Designing a nanobody against 2-amino-4-hydroxy-6-hydroxymethyldihydropteridine diphosphokinase

The target, a folate pathway enzyme from Pseudomonadota: MKMISVYIGIGSNIDKRKNIQGSLNDLKSSFSEIKISPIYQSKPIGMIGDDFYNLVVKIKTSLGIEDLELKLREIEYRFGRKRNQPPHTSRTLDIDLLLFGDIISSEHNIPRDDITNYSFVLKPLCDIEPDLIHPVIGEKISTLWEKFDISTQPIKSIEADTFQNI

The starting nanobody: QVQLQESGGGLVQPGGSLRLSCAASGSISKMRELGWYRQPPGKQREWVATIDRYDDLYYADSVKGRFAISRDNAKNTVYLQMNDLKPEDTAVYYCNAIRGRRGSWGQGTQVTVSS

Computed backbone of the complex, before any changes:
Amino acid sequence: MKMISVYIGIGSNIDKRKNIQGSLNDLKSSFSEIKISPIYQSKPIGMIGDDFYNLVVKIKTSLGIEDLELKLREIEYRFGRKRNQPPHTSRTLDIDLLLFGDIISSEHNIPRDDITNYSFVLKPLCDIEPDLIHPVIGEKISTLWEKFDISTQPIKSIEADTFQNI
Amino acid sequence: QVQLQESGGGLVQPGGSLRLSCAASGSISKMRELGWYRQPPGKQREWVATIDRYDDLYYADSVKGRFAISRDNAKNTVYLQMNDLKPEDTAVYYCNAIRGRRGSWGQGTQVTVSS
């Protein structure tokens, strides 16, 4: 059974500690070889809501992309995303697929352009995989971080001791 | 980053219909959420309808069954079909697009429902 390394972005701005912790527990029970980045706090821009916590998680899986996306969507719905509720009252958990091995797919939006567009994705990815080569750009994640203009998207790390089993 | 421009507002009698359009300067296919809000005279902006990245549709209770949100990714346009309009639907209507931690707003289009 062939295992593929997959990178996932996680974010929350409502009940952030509870919802992020819950999603991490589900990922640990569902996938092997999980690696969790530091967690960062950032301000929303042009949105109503509290500051976000964001992190990146590496997992390994034998699932195909479509089955993985379905599973991630199920986790989102379990911890905050409600199909029958107004979306602006609940951004309790967002989970995005960032990378699925070396695969390039416009249909699935991978590599997700959030990696290069947002500090709250690029920095935590860099923390866990500085030497990873971006499949399209062909540069190390650490090099992409060195070039990123942080002044446009400030973030700060939060203390990991506020979360269990990290 | 994306610029949004609403159109299609106007004056309509009660029971009438209008279709609002929101043209985006860039791709809407990657937006986490696309939505419509409105600001009635002398009131705060309130949510009307949303289409999310899974194409799930959400409506405020006051508009369910009368309004329909849709999108055309090829034209980078979001629509709000408004049927059976009532005087309380009078407002400036705003288009909204959210990607990442950033939201974009249009400048608004006036809808007036009056006999």
């Amino acid at each position: 059974m062939k295992m593929i390394s997959v990178y996932i972005g996680i974010g929350s701005n409502i009940d952030k500690r509870k919802n992020i912790q819950g999603s991490l527990n589900d990922l640990k029970s569902s996938f092997s070889e999980i690696k969790i980045s530091p967690i960062y706090q950032s301000k929303p821009i042009g949105m109503i809501g509290d500051d976000f916590y964001n992190l990146v998680v590496k997992i390994k899986t034998s699932l195909g992309i479509e089955d993985l996306e379905l599973k991630l969507r199920e986790i989102e719905y379990r911890f905050g995303r409600k199909r029958n509720q107004p979306p602006h009252t609940s951004r309790t958990l967002d989970i995005d697929l960032l990378l699925f091995g070396d695969i390039i797919s416009s249909e699935h939006n991978i590599p997700r352009d959030d990696i290069t567009n947002y500090s709250f994705v690029l920095k935590p990815l860099c923390d866990i995989e500085p030497d990873l080569i971006h499949p399209v750009i062909g540069e190390k994640i650490s090099t992409l971080w060195e070039k990123f203009d942080i002044s446009t998207q400030p973030i700060k790390s939060i203390e990991a001791d506020t979360f269990q089993n990290i | 980053q994306v610029q949004l421009q609403e159109s299609g507002g106007g004056l309509v009698q009660p029971g009438g219909s209008l279709r609002l359009s929101c043209a985006a300067s860039g791709s809407i296919s990657k937006m986490r959420e696309l939505g419509w809000y409105r600001q009635p005279p002398g009131k705060q902006r309130e949510w009307v309808a949303t289409i999310d990245r899974y194409d799930d549709l959400y409506y405020a209770d006051s508009v369910k069954g009368r309004f329909a949100i849709s999108r055309d990714n090829a034209k980078n346009t979001v629509y709000l079909q408004m049927n059976d309009l009532k005087p309380e639907d009078t407002a400036v209507y705003y288009c909204n697009a959210i990607r990442g931690r950033r939201g974009s707003w249009g400048q608004g289009t006036q809808v007036t429902v009056s006999s």

The nanobody's CDR1 and CDR2 loops face a charged patch that includes target R73, E76, D94 and D96. CDR3 reaches target I45, D113, D114 and F120, while the framework rests against target P86 to H88. Numbering is sequential along each chain, not by an antibody scheme.

Every structure and outcome here is a computer prediction, with no experiment behind it. All swaps are in the binder, and each design is built on and compared with the working design, the best so far.

Q: What verdict would you give E33M/D56Q for predicted binding?

A: Neutral; predicted binding is flat. In CDR1, M33 trades a salt bridge to target R91 and a hydrogen bond to H88 for nonpolar contact. In CDR2, Q56 gives up a salt bridge to target R73 and a hydrogen bond to Y77. These polar links seem dispensable, but the working design stays.

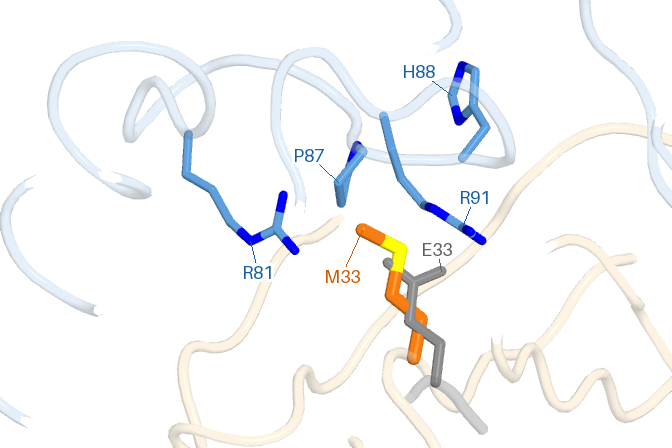
E33M near target P87, H88 and R91, with the old side chain gray, the new one orange and target residues blue. The close-ups each come from a single predicted structure, whose polar contacts are dashed; the text follows the consensus of the predictions, so the two can differ.

Q: Does Y58D/I98L help or hurt?

A: It hurts predicted binding. Binder Y58 in CDR2 lies against target R83 and P87, and binder I98 in CDR3 against target M47. Losing the aromatic surface may matter, but the variant cannot be placed reliably, so its contacts are unknown.

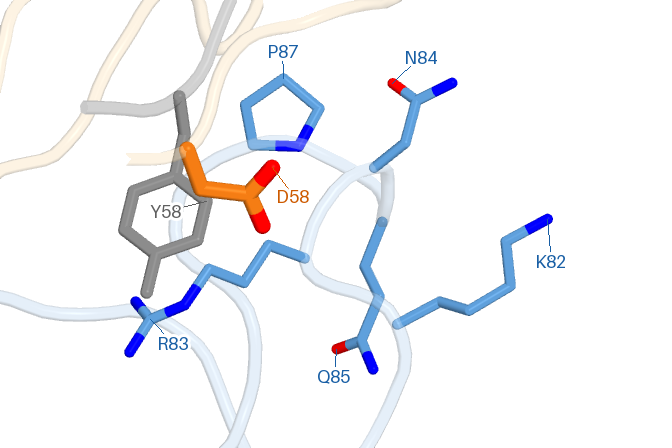
Y58D near target R83 and P87.

Q: Up, down or flat: how does E33Y/R99S affect predicted binding?

A: Flat. Binder Y33 leans on target R91 and hydrogen bonds to R81 and D94. In CDR3, S99 loses the salt bridges to target D113 and D114. Gains may offset losses, and neither swap is kept.

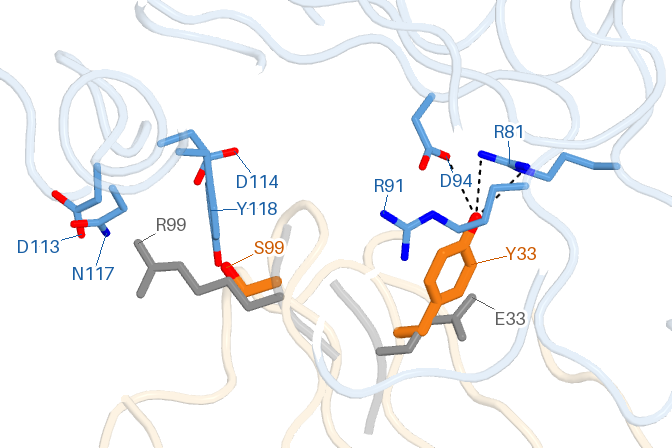
E33Y/R99S near target R81, R91, D94, D113 and D114.

Q: How does the computed favourability of binding respond to D56Y/G100A?

A: It is essentially unaffected. Binder Y56 drops the links to target R73 and Y77, again suggesting they matter little. In CDR3, A100 meets target Y118 and F120, which glycine only grazes, but the pair brings no net gain and is set aside.

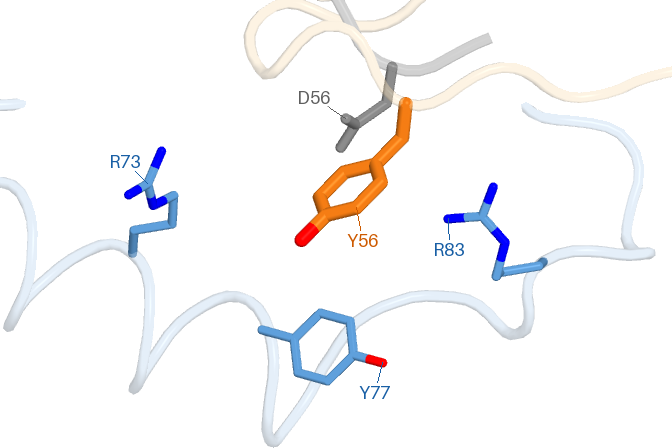
D56Y near target R73, Y77 and R83.

Q: Is the binder expected to attach better after R32G/Y54L?

A: No, it is predicted to attach less well. The swaps remove binder R32's salt bridges to target D94 and D96, and the binder Y54 ring, which rests on target R73 and hydrogen bonds to E76. Either loss could count, and no trustworthy pose emerges.

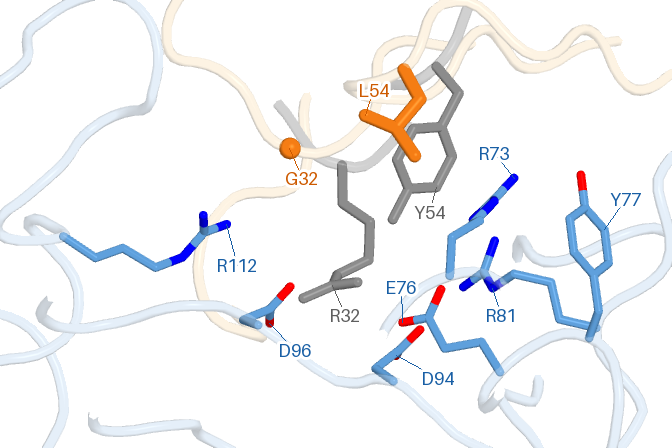
R32G/Y54L near target R73, E76, D94 and D96.

Q: What is your verdict on D52F/D56T?

A: Unfavourable; predicted binding goes down, and the pose is uncertain. Binder D52 in CDR2 only brushes target Y77 and R81, so its contacts explain little. Since other replacements of binder D56 are tolerated, the bulky F52 is the likelier suspect.

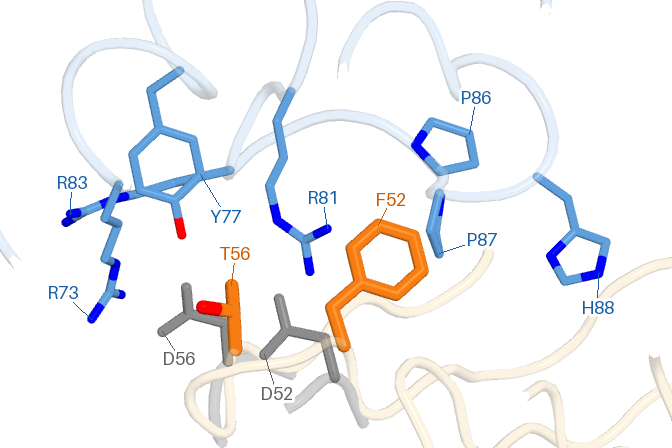
D52F/D56T overlaid on the working design's pose, near target R73, Y77 and R81.

Q: Does R53G/Y54F help or hurt?

A: It hurts in the model, which finds no dependable placement. Binder R53 forms salt bridges with target E76 and D96 and a hydrogen bond to the I95 backbone, all beyond glycine's reach. Binder F54 also lacks the hydroxyl that bonds to target E76. CDR2 probably loses its hold on this acidic patch.

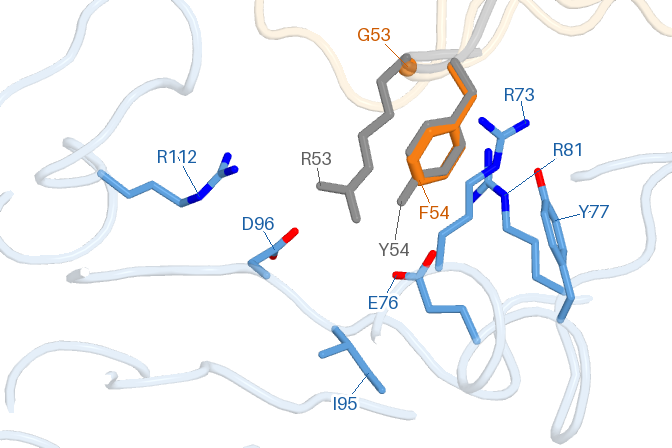
R53G/Y54F overlaid on the working design's pose, near target E76, I95 and D96.

Q: Does Y54R/G103D send predicted binding up, down or neither?

A: Down. Binder R54 would put a positive charge beside target R73. In CDR3, D103 adds bulk and charge where glycine pairs its backbone with target I45. Both explanations are tentative, because the variant's position is unresolved.

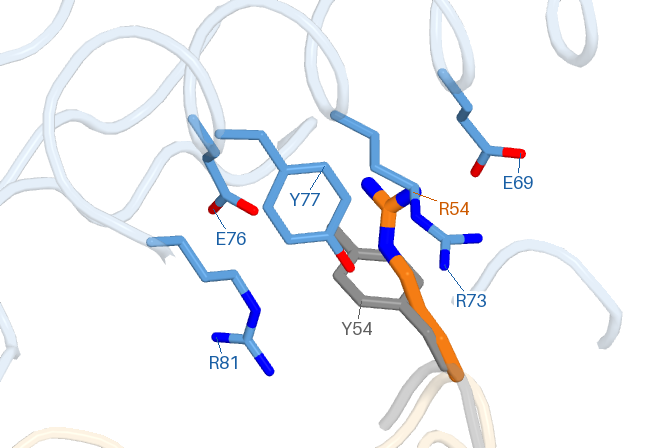
Y54R overlaid on the working design's pose, near target R73 and E76.

Q: What happens to the computed favourability of binding with I98V/G100R?

A: It goes down. Binder V98 shortens the side chain touching target M47, and R100 brings a long, charged one where glycine skims target Y118 and F120. Without a credible pose, the cause stays open.

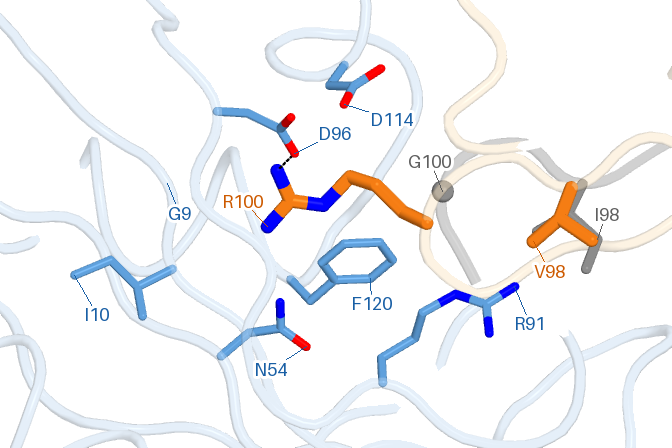
I98V/G100R near target R91, D96, D114 and F120.

Q: Would you expect the binder to attach better after I98T/G103A?

A: Yes, it is predicted to attach better. Binder A103 keeps the backbone hydrogen bond to target I45 and adds contact with G46 and M47, while T98 eases away from M47. A methyl group seems to suit this loop, though the swaps are not tested apart. Both enter the working design.

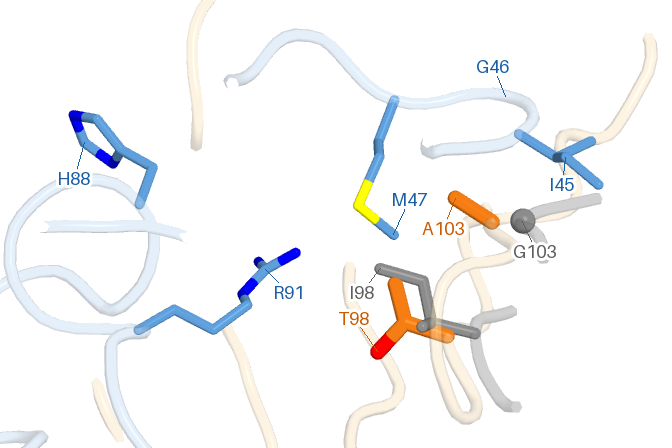
I98T/G103A near target I45, G46, M47 and R91.

Q: What verdict does K30L/R102D earn?

A: Favourable; predicted binding goes up. In CDR1, L30 loses a salt bridge to target D113 but stays against N109 and gains a backbone hydrogen bond to R112. In CDR3, D102 loosens contact with target I45. Less positive charge near target R112 may help, though the contacts do not settle it. Both swaps carry forward.

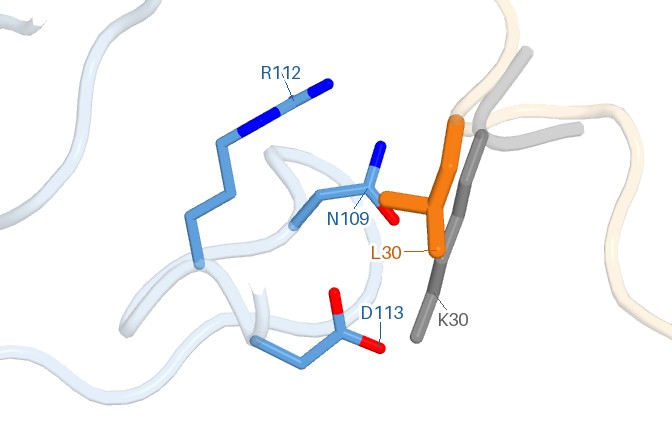
K30L near target N109, R112 and D113.

Q: Does G100W/R101N help or hurt?

A: It helps predicted binding greatly. Where glycine makes little contact, binder W100 nestles against target G9, I10, G11, D94, D96, Y118 and F120, and hydrogen bonds to D114. Binder N101 retains arginine's hydrogen bonds to target S42 and the K43 and I45 backbones, stays against F52 and F120, and adds P44. Binder R99 and D102 also gain hydrogen bonds to target Y118. Filling a pocket with a broad ring is the likely gain, though the result belongs to the pair. Both join the working design.

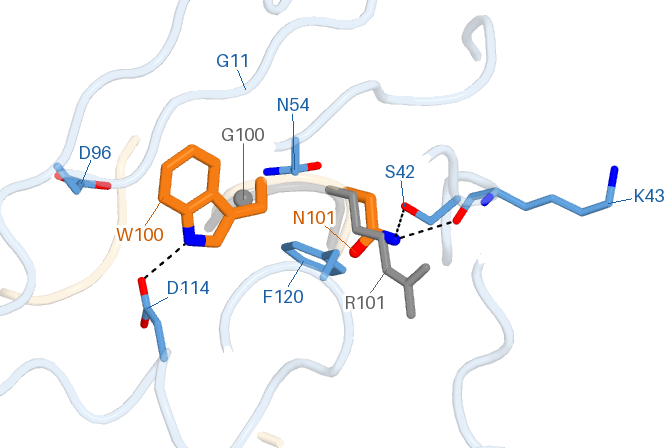
G100W/R101N near target G11, S42, K43, D96, D114 and F120.

Q: Up, down or flat: where does Y54T/R99S take predicted binding?

A: Down, by a lot. Binder T54 hydrogen bonds to target R73 but loses E76. Binder S99 loses the salt bridges to target D113 and D114 and most contact with Y118. R99S is tolerated in the earlier pairing with E33Y, so either Y54T drives this drop or arginine matters more in the remodelled CDR3.

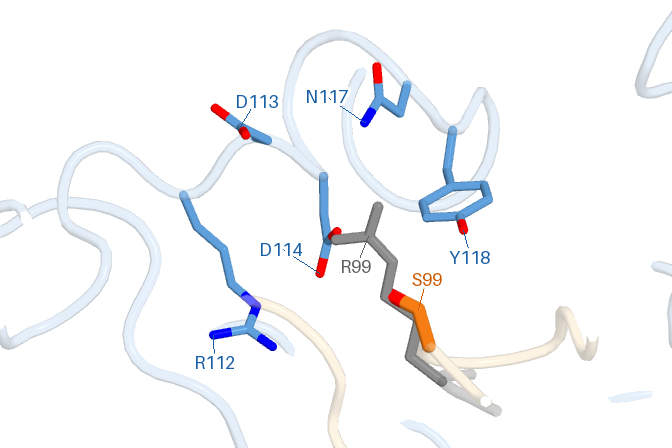
R99S near target D113, D114 and Y118.

Q: How is the computed favourability of binding affected by Y54D/N101S?

A: It goes down. Binder D54 gains a salt bridge to target R73 but loses the hydrogen bond to E76. Binder S101 keeps its backbone link to target I45, yet seems too short for S42, K43, P44 and F120. The new salt bridge apparently cannot cover these losses.

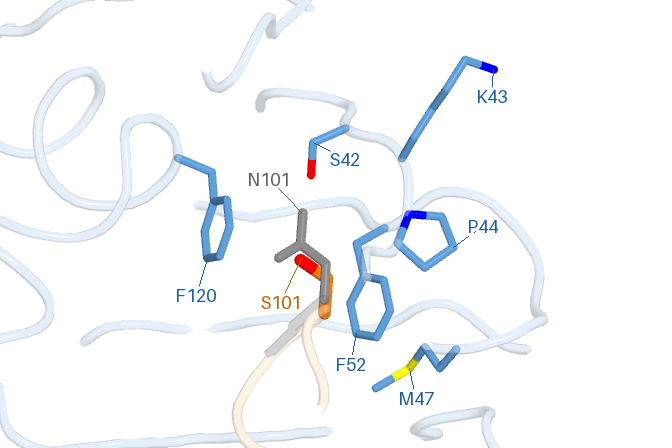
N101S near target S42, K43, P44 and F120.

Q: Is attachment expected to improve after D52L/N101Y?

A: No, it is predicted to be much weaker. Binder Y101 touches plenty of surface and hydrogen bonds to target Q153, but forfeits the hydrogen bonds to S42 and K43. Binder L52 hardly reaches the target, while Y54 and W105 lose hydrogen bonds to target E76 and G46. The larger residues may unsettle the fit.

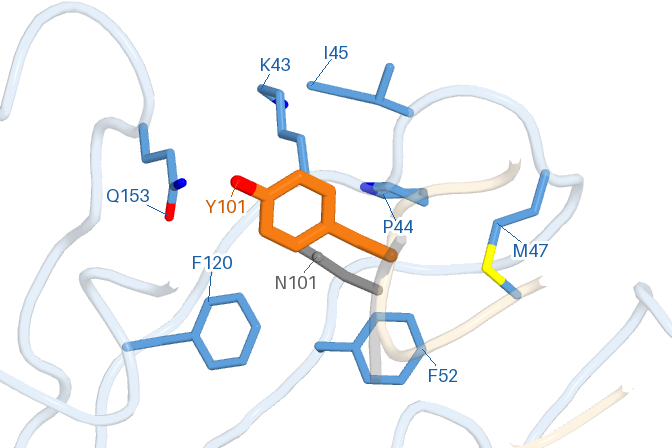
N101Y near target K43, P44, F52 and Q153.

Q: What verdict would you give L30H/R99M?

A: Strongly unfavourable; predicted binding falls sharply. Binder H30 keeps most of leucine's contacts, losing only the close fit against target R112. Binder M99 touches target D114 and Y118 but cannot form arginine's salt bridges or side-chain hydrogen bond. The lost charge plausibly matters in this CDR3, though H30 may contribute.

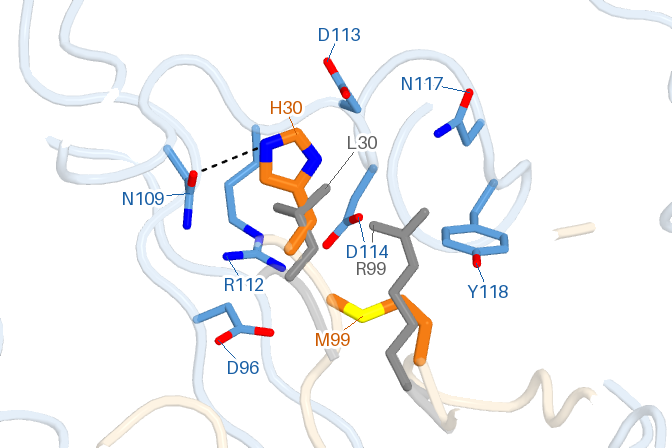
L30H/R99M near target N109, R112, D113, D114 and Y118.

Q: Does R32Y/N101W help or hurt?

A: It hurts predicted binding. Binder Y32 exchanges salt bridges to target E76 and D94 for ring contacts and a hydrogen bond to D96. Binder W101 loses the hydrogen bonds to target S42 and K43 and contact with F120. Aromatic bulk seems a poor trade for these polar links.

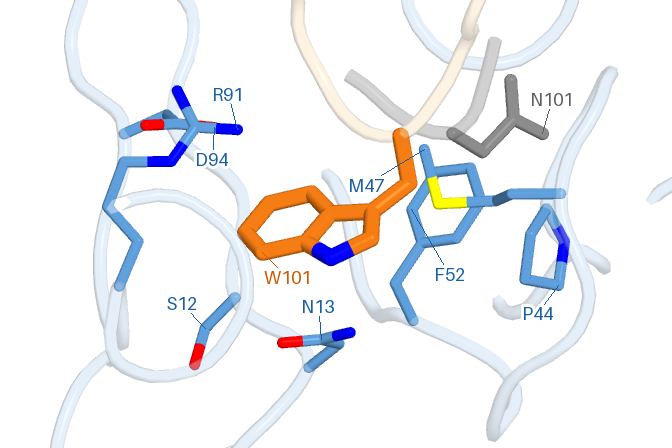
N101W near target P44, M47 and F52.

Q: Up, down or flat: how does N101P/A103S affect predicted binding?

A: Far down. Binder P101 touches target F52, Y118 and F120, but proline lacks a backbone NH, and the hydrogen bonds to S42, K43 and I45 vanish. Binder S103 also loses its backbone bond to target I45. CDR3 probably slips out of register with this loop.

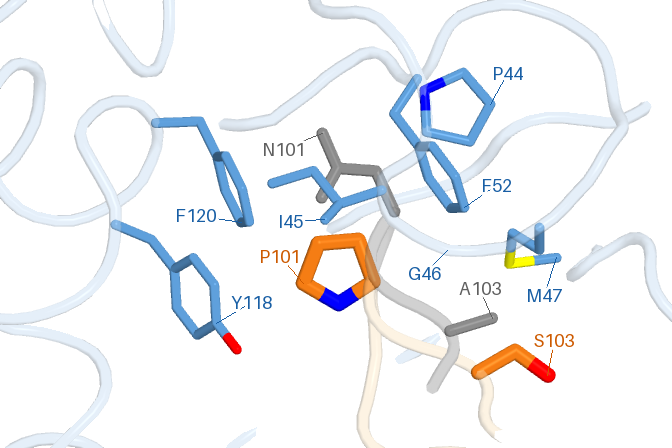
N101P/A103S near target I45, G46, M47, F52 and F120.

The best design overall carries K30L/I98T/G100W/R101N/R102D/G103A. It has a confidently modelled interface and far better predicted binding than the start.

Its sequence: QVQLQESGGGLVQPGGSLRLSCAASGSISLMRELGWYRQPPGKQREWVATIDRYDDLYYADSVKGRFAISRDNAKNTVYLQMNDLKPEDTAVYYCNATRWNDASWGQGTQVTVSS

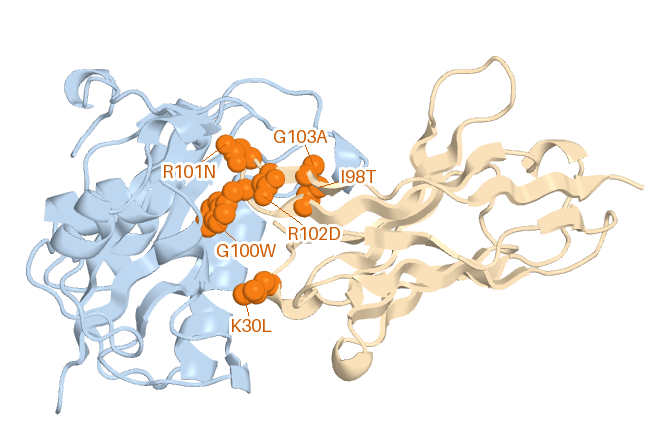
The whole final complex, with the target pale blue, the binder pale orange and side chains that differ from the start as orange spheres.

The predictions favor a CDR3 that fills the pocket between target G9 to G11, D96, Y118 and F120 with tryptophan at binder 100. Beside it, they favor asparagine at binder 101 for hydrogen bonds to target S42 and K43, and a small alanine at 103, with both backbones paired to target I45. Binder L30, T98 and D102 accompany the gains, with less certain roles.

They also favor keeping arginines at binder 32, 53 and 99 opposite the target's acidic E76, D94, D96, D113 and D114, and tyrosine at binder 54 spanning target R73 and E76. Binder 33 and 56 look more forgiving. Swaps to avoid include proline, serine or aromatic rings at binder 101, hydrophobic bulk at 52, and aspartate at 58 or 103. Because all swaps come in pairs, each single-position preference remains an inference.